# A helical minibinder for a Bacillus DUF6998 protein

The starting design was a 91-residue helical minibinder directed at a DUF6998 domain-containing protein from Bacillus. All structures and binding effects described here were computed estimates and would need confirming by experiment.

Target sequence: MLRFEMNVLGCKATELRHLIGRLGEFFCVLYMNGELSKVTNQHGYDVIKEGRRISVKTTAQEKGFITINQNTFDQFDDFFVVQYKDDDLKLLFYGPKEEIPSLRPYGNTYEVDINSLKRVEKTLL

Starting binder: QKSKKKKVMQFMFESLMEFMKKYEKEASEGDVEKLLEFEYKLLRILFRLIGPLPDDEKGKKFEEEFEKAEKNKKDPKAFKDFLEYFQAIFQ

Predicted starting complex, target first:
């Protein structure tokens, strides 16, 4: 999630986050040689590769957490995390959702610690 | 692979154009410059993802036009004209 300072510009911050999220999905498509979902409101995943449903999350944060909707957790297979930093995109994590470290339930979400993802990022390639 | 990169470029350019058109009307002049700086950053990221353009006249002309547009980073028309030019070239 982009910093709240962009929220001072009103709805522009939301649209900026959507653009960065789309870039992360494109990164996944090109990196994995996958396919984008054609449904604009597809719940739970963004990319398909060889029958596996990949949920893509893009964050501009160095620390903190990424959220996963509990209601759609069973609708994806793999988790792909991209960091927007220094005007570039960096892969933080790719792997089966069962290998996501420390899923912390909170309300209707799971919280995933960003630093925990960095410590595990190399395990599946 | 060429087809997948072309689709990604088209989707991104459409999103950038729609975003610029939407907020150009609502933004102050200073805010427009910040939005353009951000949009050019996203374009540079996109180009790094898709890889180098062909070493032909189209690729060289594209790079020249991109640099011209980016040097006019306060002018939303220059940005929109560049996106339209690029879409026409890479259909």

The binder laid its first two helices across a largely hydrophobic face of the target. On helix 1, V8, F11 and M12 gathered around target F26, and F19 lay against target E15 and L19. On helix 2, F38, L42, I45 and L49 covered a strip running from target L16 and I20 past L23 to F27 and L89. Around the rim, binder K4, K22, K41 and R48 formed salt bridges with target E35, E15, D87 and D88, respectively.

Each candidate was built from the best design so far and compared with it. Changes always refer to binder residues.

## The hydrophobic face and its rim

The first candidate was K22E+L49E. Binder K22 had paired with target E15, and L49 had rested on target F27 and L89. The model indicated that the pair probably impaired binding, and it was dropped. E22 made no lasting contact, while E49 kept target F27 but lost L89 and sat near the like charge of D88. The salt bridge from binder K41 to target D87 also disappeared. Both new carboxylates seemed poorly suited to their acidic surroundings.

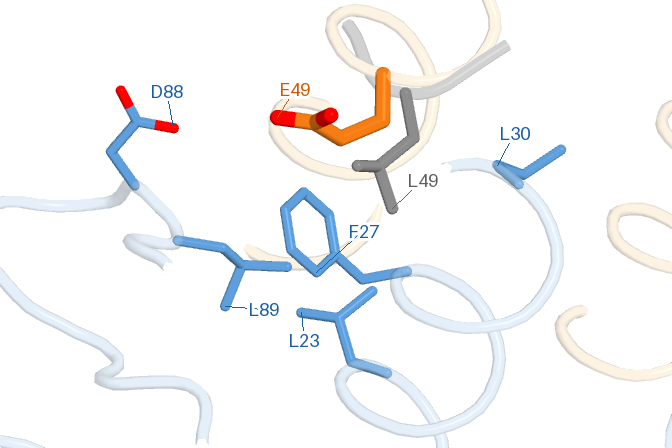
L49E near target F27, D88 and L89, with the old side chain in gray, the new one in orange and target residues in blue. Each close-up shows one of several predicted models, with close polar atoms joined by dashes; a bond that most other predictions lack is treated as absent in the text.

In F11M+S15L, binder F11 had lain against target F26 and L36, while S15 only grazed target L19. Relative to the starting design, the pair was predicted to benefit binding, and it was carried forward. M11 preserved the phenylalanine's contacts, and L15 reached target R22 and F26. Replacing a small hydroxyl side chain with leucine plausibly filled out the hydrophobic interface, although the two changes were not separated.

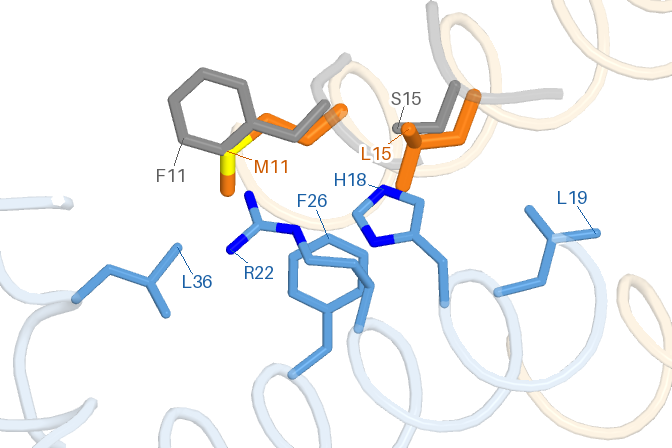
F11M+S15L with target L19, R22, F26 and L36.

K34F+R48A replaced two positive residues on helix 2. K34 had touched target V8, and R48 had made a salt bridge to target D88 and a hydrogen bond to the backbone of D87. When introduced into this binder, the pair had essentially no computed effect on binding and was not kept. Neither new side chain held a steady contact, which suggested that the old interactions contributed little. Exposed salt bridges often do, because water competes for the charges.

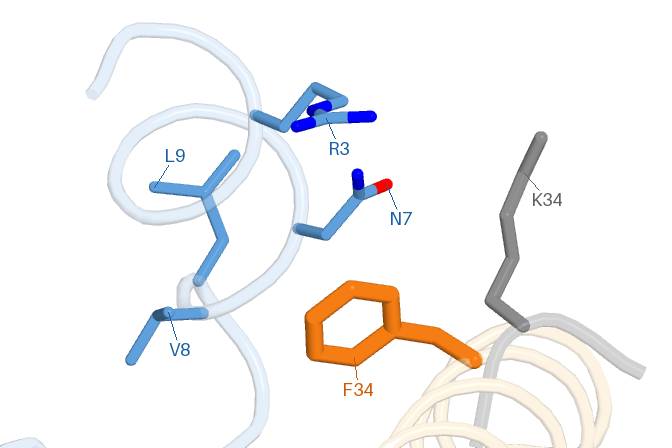
K34F near target V8 and L9.

D31Y+I50H altered two residues on the fringe, where D31 had brushed target V8 and L9, and I50 had brushed target L30. On this prediction, the pair would make binding much weaker, so it was discarded. Y31 lay against target L9 and hydrogen-bonded to its backbone, while H50 remained marginal. Binder K4, however, lost target V29, N33 and its hydrogen bond to the G34 backbone. The local gain may have come at the cost of seating the start of helix 1.

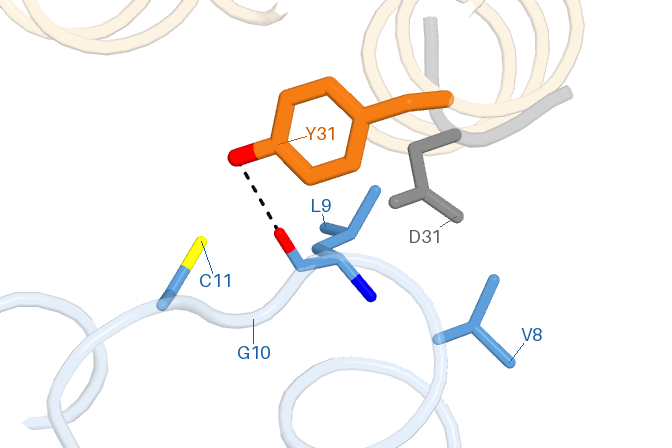
D31Y beside target V8, L9, G10 and C11.

## The patch around target L23, F26 and L30

V8I+M11V+L49F exchanged hydrophobic residues for other hydrophobic residues. Binder V8 had touched target F26 and L30, M11 had touched F26 and L36, and L49 had touched F27. By the model's estimate, the set probably made no difference to binding, and it was left behind. I8 added target V29, and F49 spread across target L23, F26, F27, L30 and L89, but the shorter V11 lost L36. Gains and losses may have cancelled.

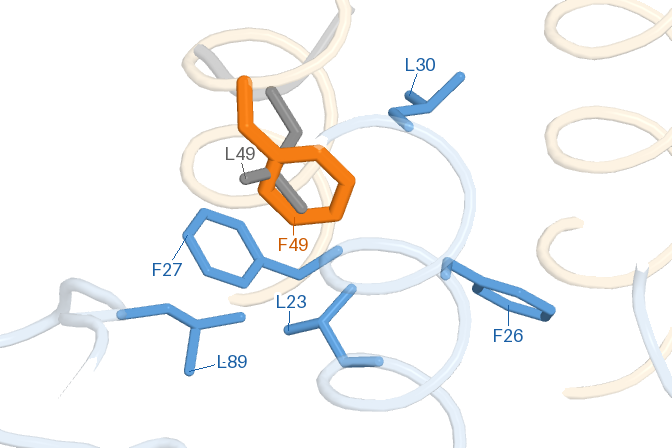
L49F among target L23, F26, F27, L30 and L89.

Next came M12A+D31V+I50T. Binder M12 had sat on target L23 and F26, while D31 and I50 lay at the fringe near target L9 and L30. Against the best design so far, the combination was predicted to be neutral for binding and was not adopted. A12 retained only target F26, V31 settled against target L9, and T50 remained peripheral. Position 12 apparently tolerated a small nonpolar residue, at least alongside these other changes.

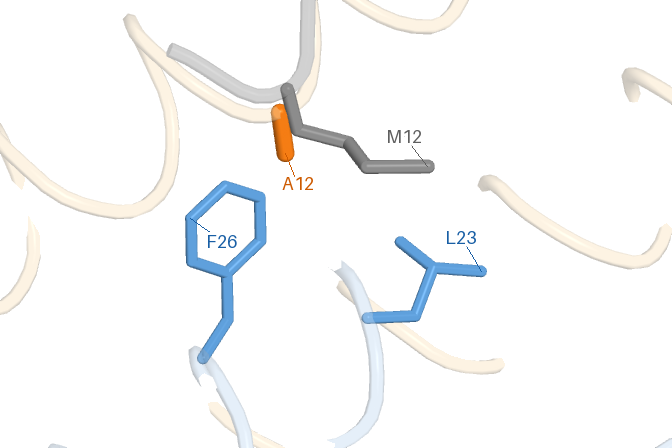
M12A facing target L23 and F26.

V8Q+F19W involved both ends of the helix 1 contact surface. Binder V8 had rested on target F26 and L30, and F19 on target C11, L16 and L19. Together the changes greatly impaired modelled binding and were dropped. The binder shifted, leaving Q8 with only target L30 and W19 with only target L19. Binder K4 lost its salt bridge to target E35, and binder E26 came near the like charge of target E15. A polar amide on the hydrophobic patch, an oversized ring, or both could have displaced the helix.

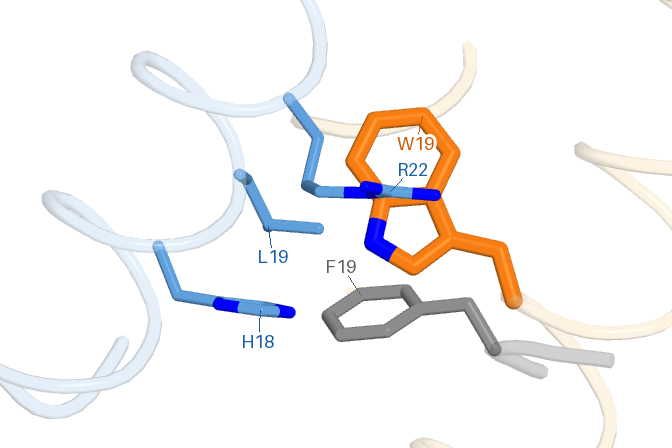
F19W near target H18, L19 and R22, with the old binder laid onto the new pose.

In V8T+K34R+I50L, the original valine had contacted target F26 and L30, K34 had contacted target V8, and I50 had skimmed target L30. The prediction was that the set would make binding weaker, and it was not retained. R34 kept the lysine's contact and L50 closed onto target L30. T8 touched target F26 and V29 but lost L30, and binder K4 came away from target V29, N33 and G34. Threonine resembles valine in shape, so its hydroxyl was one plausible cause.

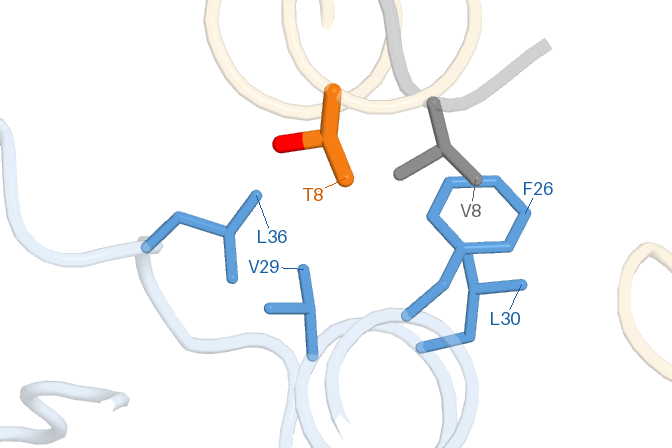
V8T with target F26, V29, L30 and L36.

M11F+F38N+I45E restored the starting residue at position 11 and changed two on helix 2. M11 had touched target F26 and L36, F38 had touched target E5 and L16, and I45 had nestled among target L23, Y84, D87, D88 and L89. The calculation indicated that binding was probably severely impaired, and the candidate was discarded. It could not be placed reliably on the target, so no new contacts could be read. F11 had been accommodated at the start, which cast suspicion on the polar replacements, particularly a glutamate beside two target aspartates.

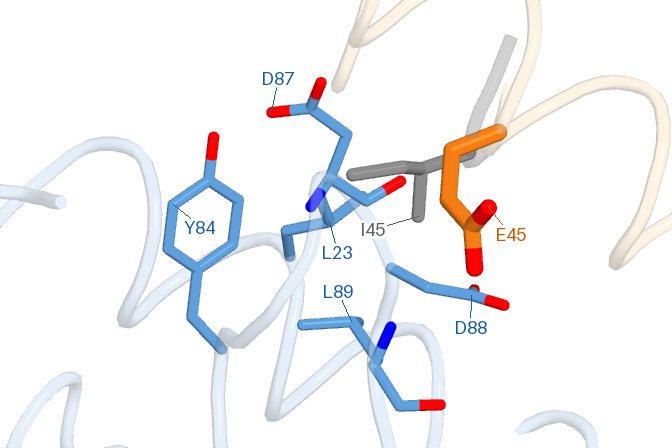
I45E among target L23, Y84, D87, D88 and L89, with the variant laid onto the earlier design's pose.

M11I+M12K replaced adjacent methionines, the first lying on target F26 and L36 and the second on target L23 and F26. Compared with the best design so far, the pair was predicted to be highly detrimental to binding and was set aside. Again no dependable binding arrangement emerged. Since the similarly branched valine had been tolerated at position 11, the likelier cause was burying the lysine's charge against a leucine and a phenylalanine.

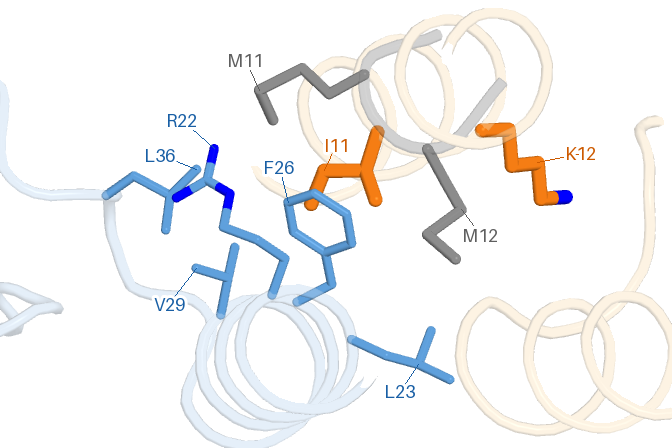
M11I+M12K near target R22, L23, F26 and L36, with the variant laid onto the earlier design's pose.

V8L+A27L paired a change at binder V8, which contacted target F26 and L30, with one at loop residue A27, which had no regular partner. Introduced into this binder, the pair improved computed binding and joined F11M+S15L in the best design so far. L8 spanned target F26, V29, L30 and L36, while L27 reached target G10. Binder K4 also gained a hydrogen bond to target N33. Longer nonpolar side chains probably extended the buried surface at both ends, though their individual shares were unknown.

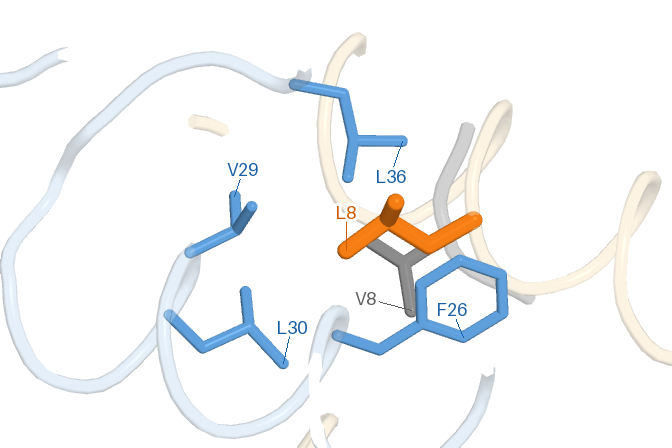
V8L with target F26, V29, L30 and L36.

M12F+F19L+K41R followed. Binder M12 had covered target L23 and F26, F19 had touched target C11, E15, L16 and L19, and K41 had paired with target D87. On this prediction, the set would make binding stronger, and all three changes were carried forward. F12 added target L19 to the methionine's contacts, the smaller binder L19 kept target E15 and L19, and R41 bridged both target E5 and D87. Moving aromatic bulk toward the centre of the patch may have helped, as may arginine's broader charged group.

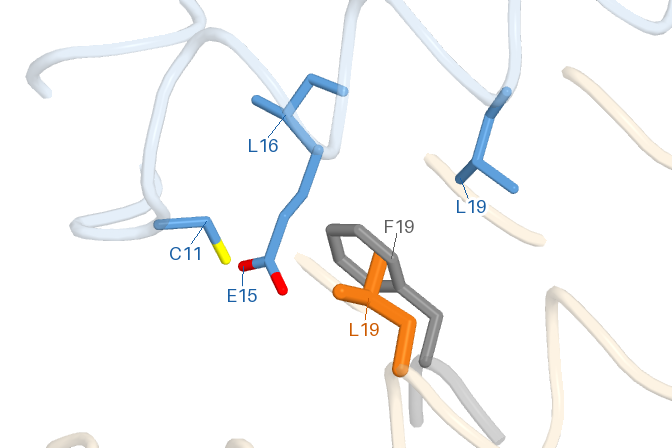
F19L near target C11, E15, L16 and L19.

## The edge near target C11 and E15, and outlying positions

In Y23K+D31Q+K58Y, binder Y23 had lain on target C11 and E15, hydrogen-bonding to E15 and the K12 backbone. D31 had been just within reach of target V8 and L9, and K58 on helix 3 had no stable target contact. In the model, the set probably made no difference to binding, and it was not kept. K23 retained target C11 and formed a salt bridge with E15, perhaps compensating for the tyrosine's hydrogen bonds. Q31 stayed marginal, and Y58 found no partner.

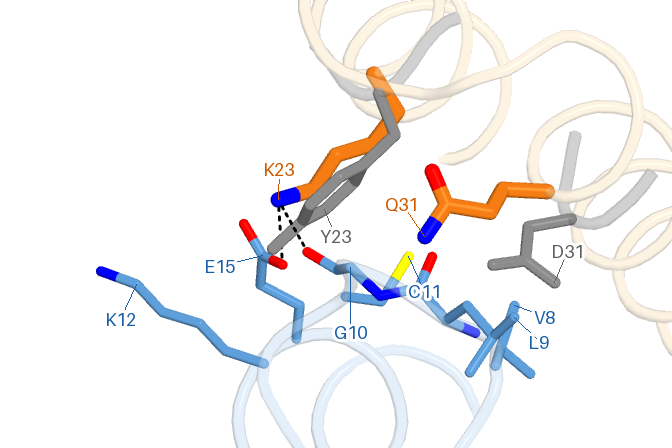
Y23K+D31Q with target V8, L9, G10, C11, K12 and E15.

Y23K+I89K replaced the same tyrosine beside target C11, K12 and E15, this time along with a helix 4 residue that did not engage the target. The pair was predicted to be neutral for binding relative to the best design so far, which stayed unchanged. K23 again paired with target E15, and K89 made no contact. Seeing this with different accompanying changes suggested that lysine could stand in for tyrosine here.

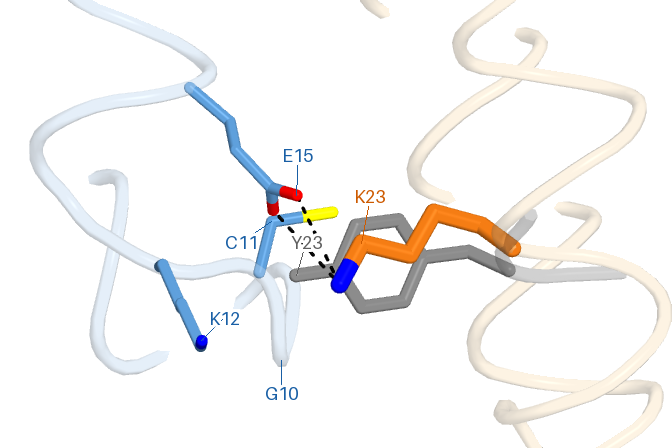
Y23K beside target G10, C11, K12 and E15.

E39I+P52N changed a helix 2 residue and a loop residue, neither in sustained contact with the target. When introduced, the pair impaired modelled binding and was dropped. The new residues did not engage the target either, yet binder L19 lost target L19, and Y23 lost target C11 and the K12 backbone. Direct contacts did not explain this, although removing a proline might have loosened the binder's own structure.

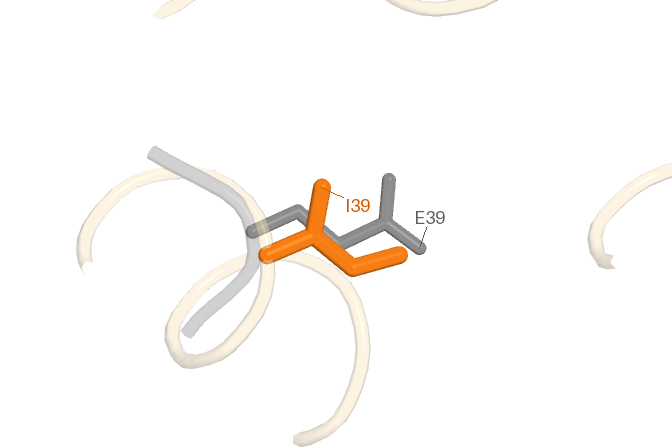
E39I, with no target residue close enough to be drawn.

L16Y+L35F put aromatic rings in place of binder L16, which touched target L19, and L35, which touched target C11. Binding was predicted to become much weaker, and the candidate was discarded. Y16 kept target L19, and F35 moved from target C11 to L9. Binder Y23 lost its hydrogen bonds to target K12 and E15. The larger rings may have crowded this end of the interface and pushed the tyrosine out of place.

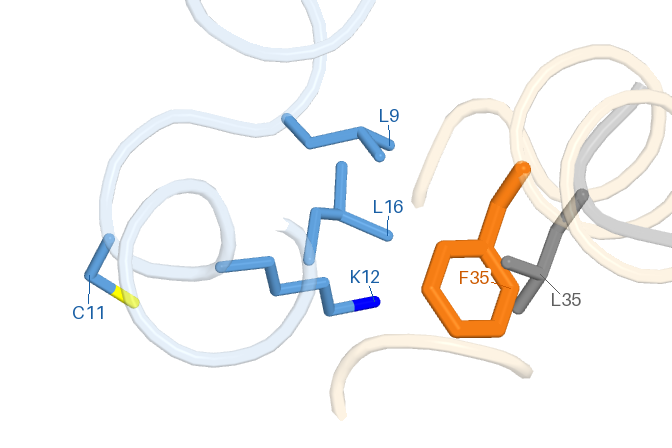
L35F near target L9, C11, K12 and L16.

## The pockets beside target L16 and F26

F38V+R41K shortened two helix 2 side chains. F38 had covered target L9, L16 and I20, and R41 had bridged target E5 and D87. The computed result was that the pair probably left binding about the same, and it was not adopted. V38 touched only target L16, while K41 kept the salt bridge to E5 and merely rested against D87. Binder L46 and L49 picked up target F26 and L23, respectively, possibly offsetting the losses. Neither the ring nor the arginine appeared indispensable.

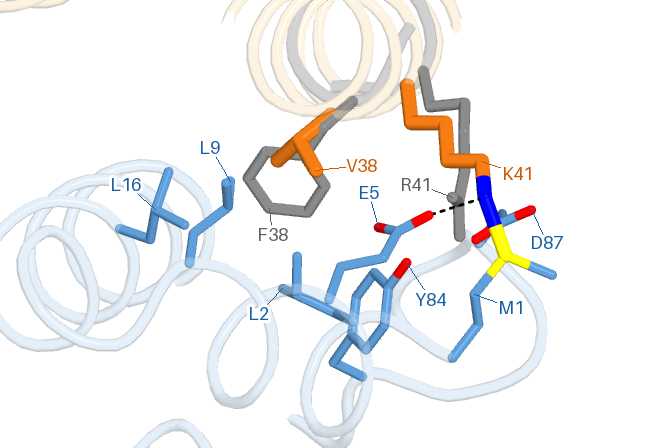
F38V+R41K with target E5, L9, L16, Y84 and D87.

L8S+F12L reduced two side chains on helix 1. Binder L8 had contacted target F26, L30 and L36, and F12 had contacted target L19, L23 and F26. Against the best design so far, the pair was expected to be strongly detrimental to binding and was dropped. S8 lost target L30, L12 touched only target R22, and binder K4 lost its hydrogen bonds to target N33 and G34. Because even alanine had been tolerated at position 12 in an earlier design, the serine was the stronger suspect, echoing glutamine and threonine at position 8.

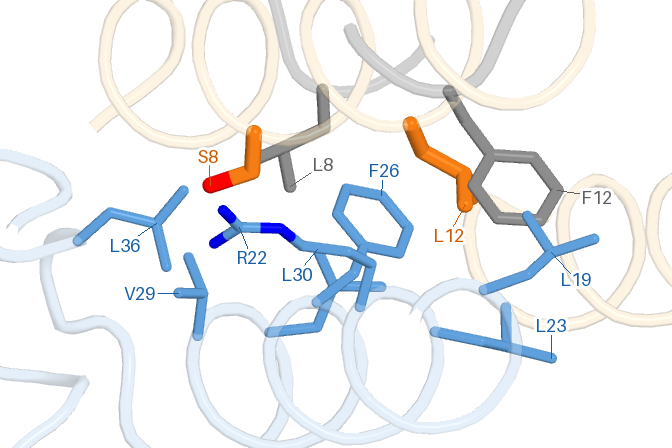
L8S+F12L with target L19, R22, L23, F26, L30 and L36.

In F38Y+I50Q, binder F38 had again been resting on target L9, L16 and I20, with I50 at the very edge of target L30. In this binder, the pair impaired predicted binding and was not kept. Y38 hydrogen-bonded to target E5 and retained L16 but left L9 and I20, while Q50 lost touch with the target. Binder L16 and L19 both lost target L19. The hydroxyl may have drawn the ring out of its nonpolar pocket, although the glutamine could also have contributed.

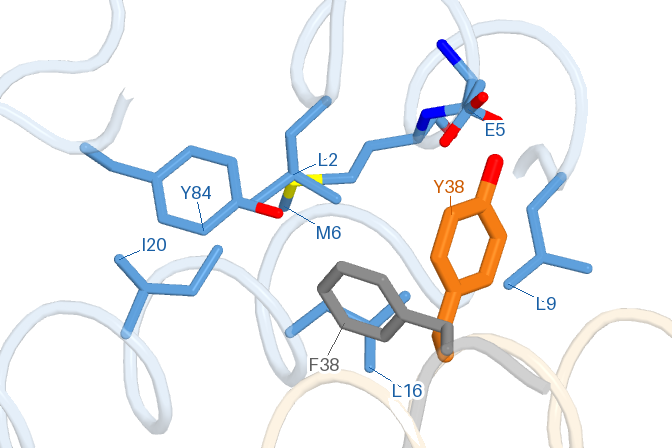
F38Y among target E5, L9, L16, I20 and Y84.

## The resulting interface

The best design overall came from the M12F+F19L+K41R candidate and carried V8L+F11M+M12F+S15L+F19L+A27L+K41R relative to the start. Its interface was modelled with confidence, and its predicted binding was far better than that of the starting design.

Final binder: QKSKKKKLMQMFFELLMELMKKYEKELSEGDVEKLLEFEYRLLRILFRLIGPLPDDEKGKKFEEEFEKAEKNKKDPKAFKDFLEYFQAIFQ

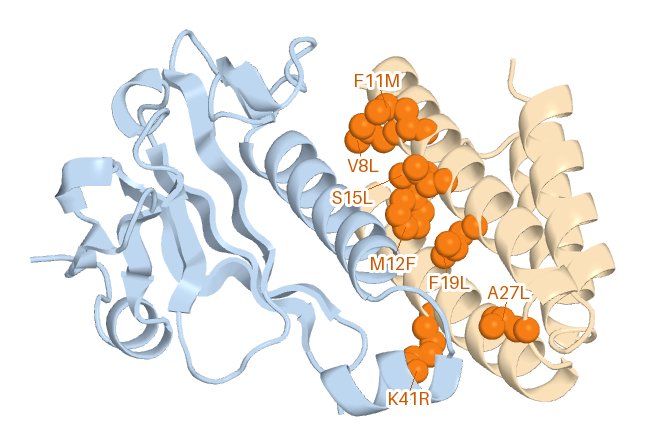
The whole final complex, with the target in pale blue, the binder in pale orange and side chains that differ from the start as orange spheres.

The predictions favored broad nonpolar coverage of target L19, L23, F26, L30 and L36. Helix 1 supplied this through leucine at binder positions 8, 15 and 19, methionine at 11 and phenylalanine at 12, with L27 reaching target G10 from the loop. Position 8 showed the clearest pattern, since every candidate with a polar residue there fared worse. On helix 2, hydrophobic residues at 38, 42, 45 and 49 covered the rest of the face, with some freedom in size at 38 and 49.

At the rim, the favored design set positive side chains against target acids, with binder K4 at E35, K22 at E15 and R41 at E5 and D87. Binder K4's hold on target V29 to G34 often loosened in candidates predicted to bind more weakly. Position 23 accepted tyrosine or lysine, and R48 appeared dispensable.

Because changes always came in groups, the cautions remained inferences. The predictions argued against charged or polar residues at binder positions 8, 12, 38 and 45, against glutamate facing the target's acids at 22 and 49, and against added aromatic bulk at 16, 19, 31 and 35. They also favored leaving E39 and P52 alone, even though neither held a steady contact with the target.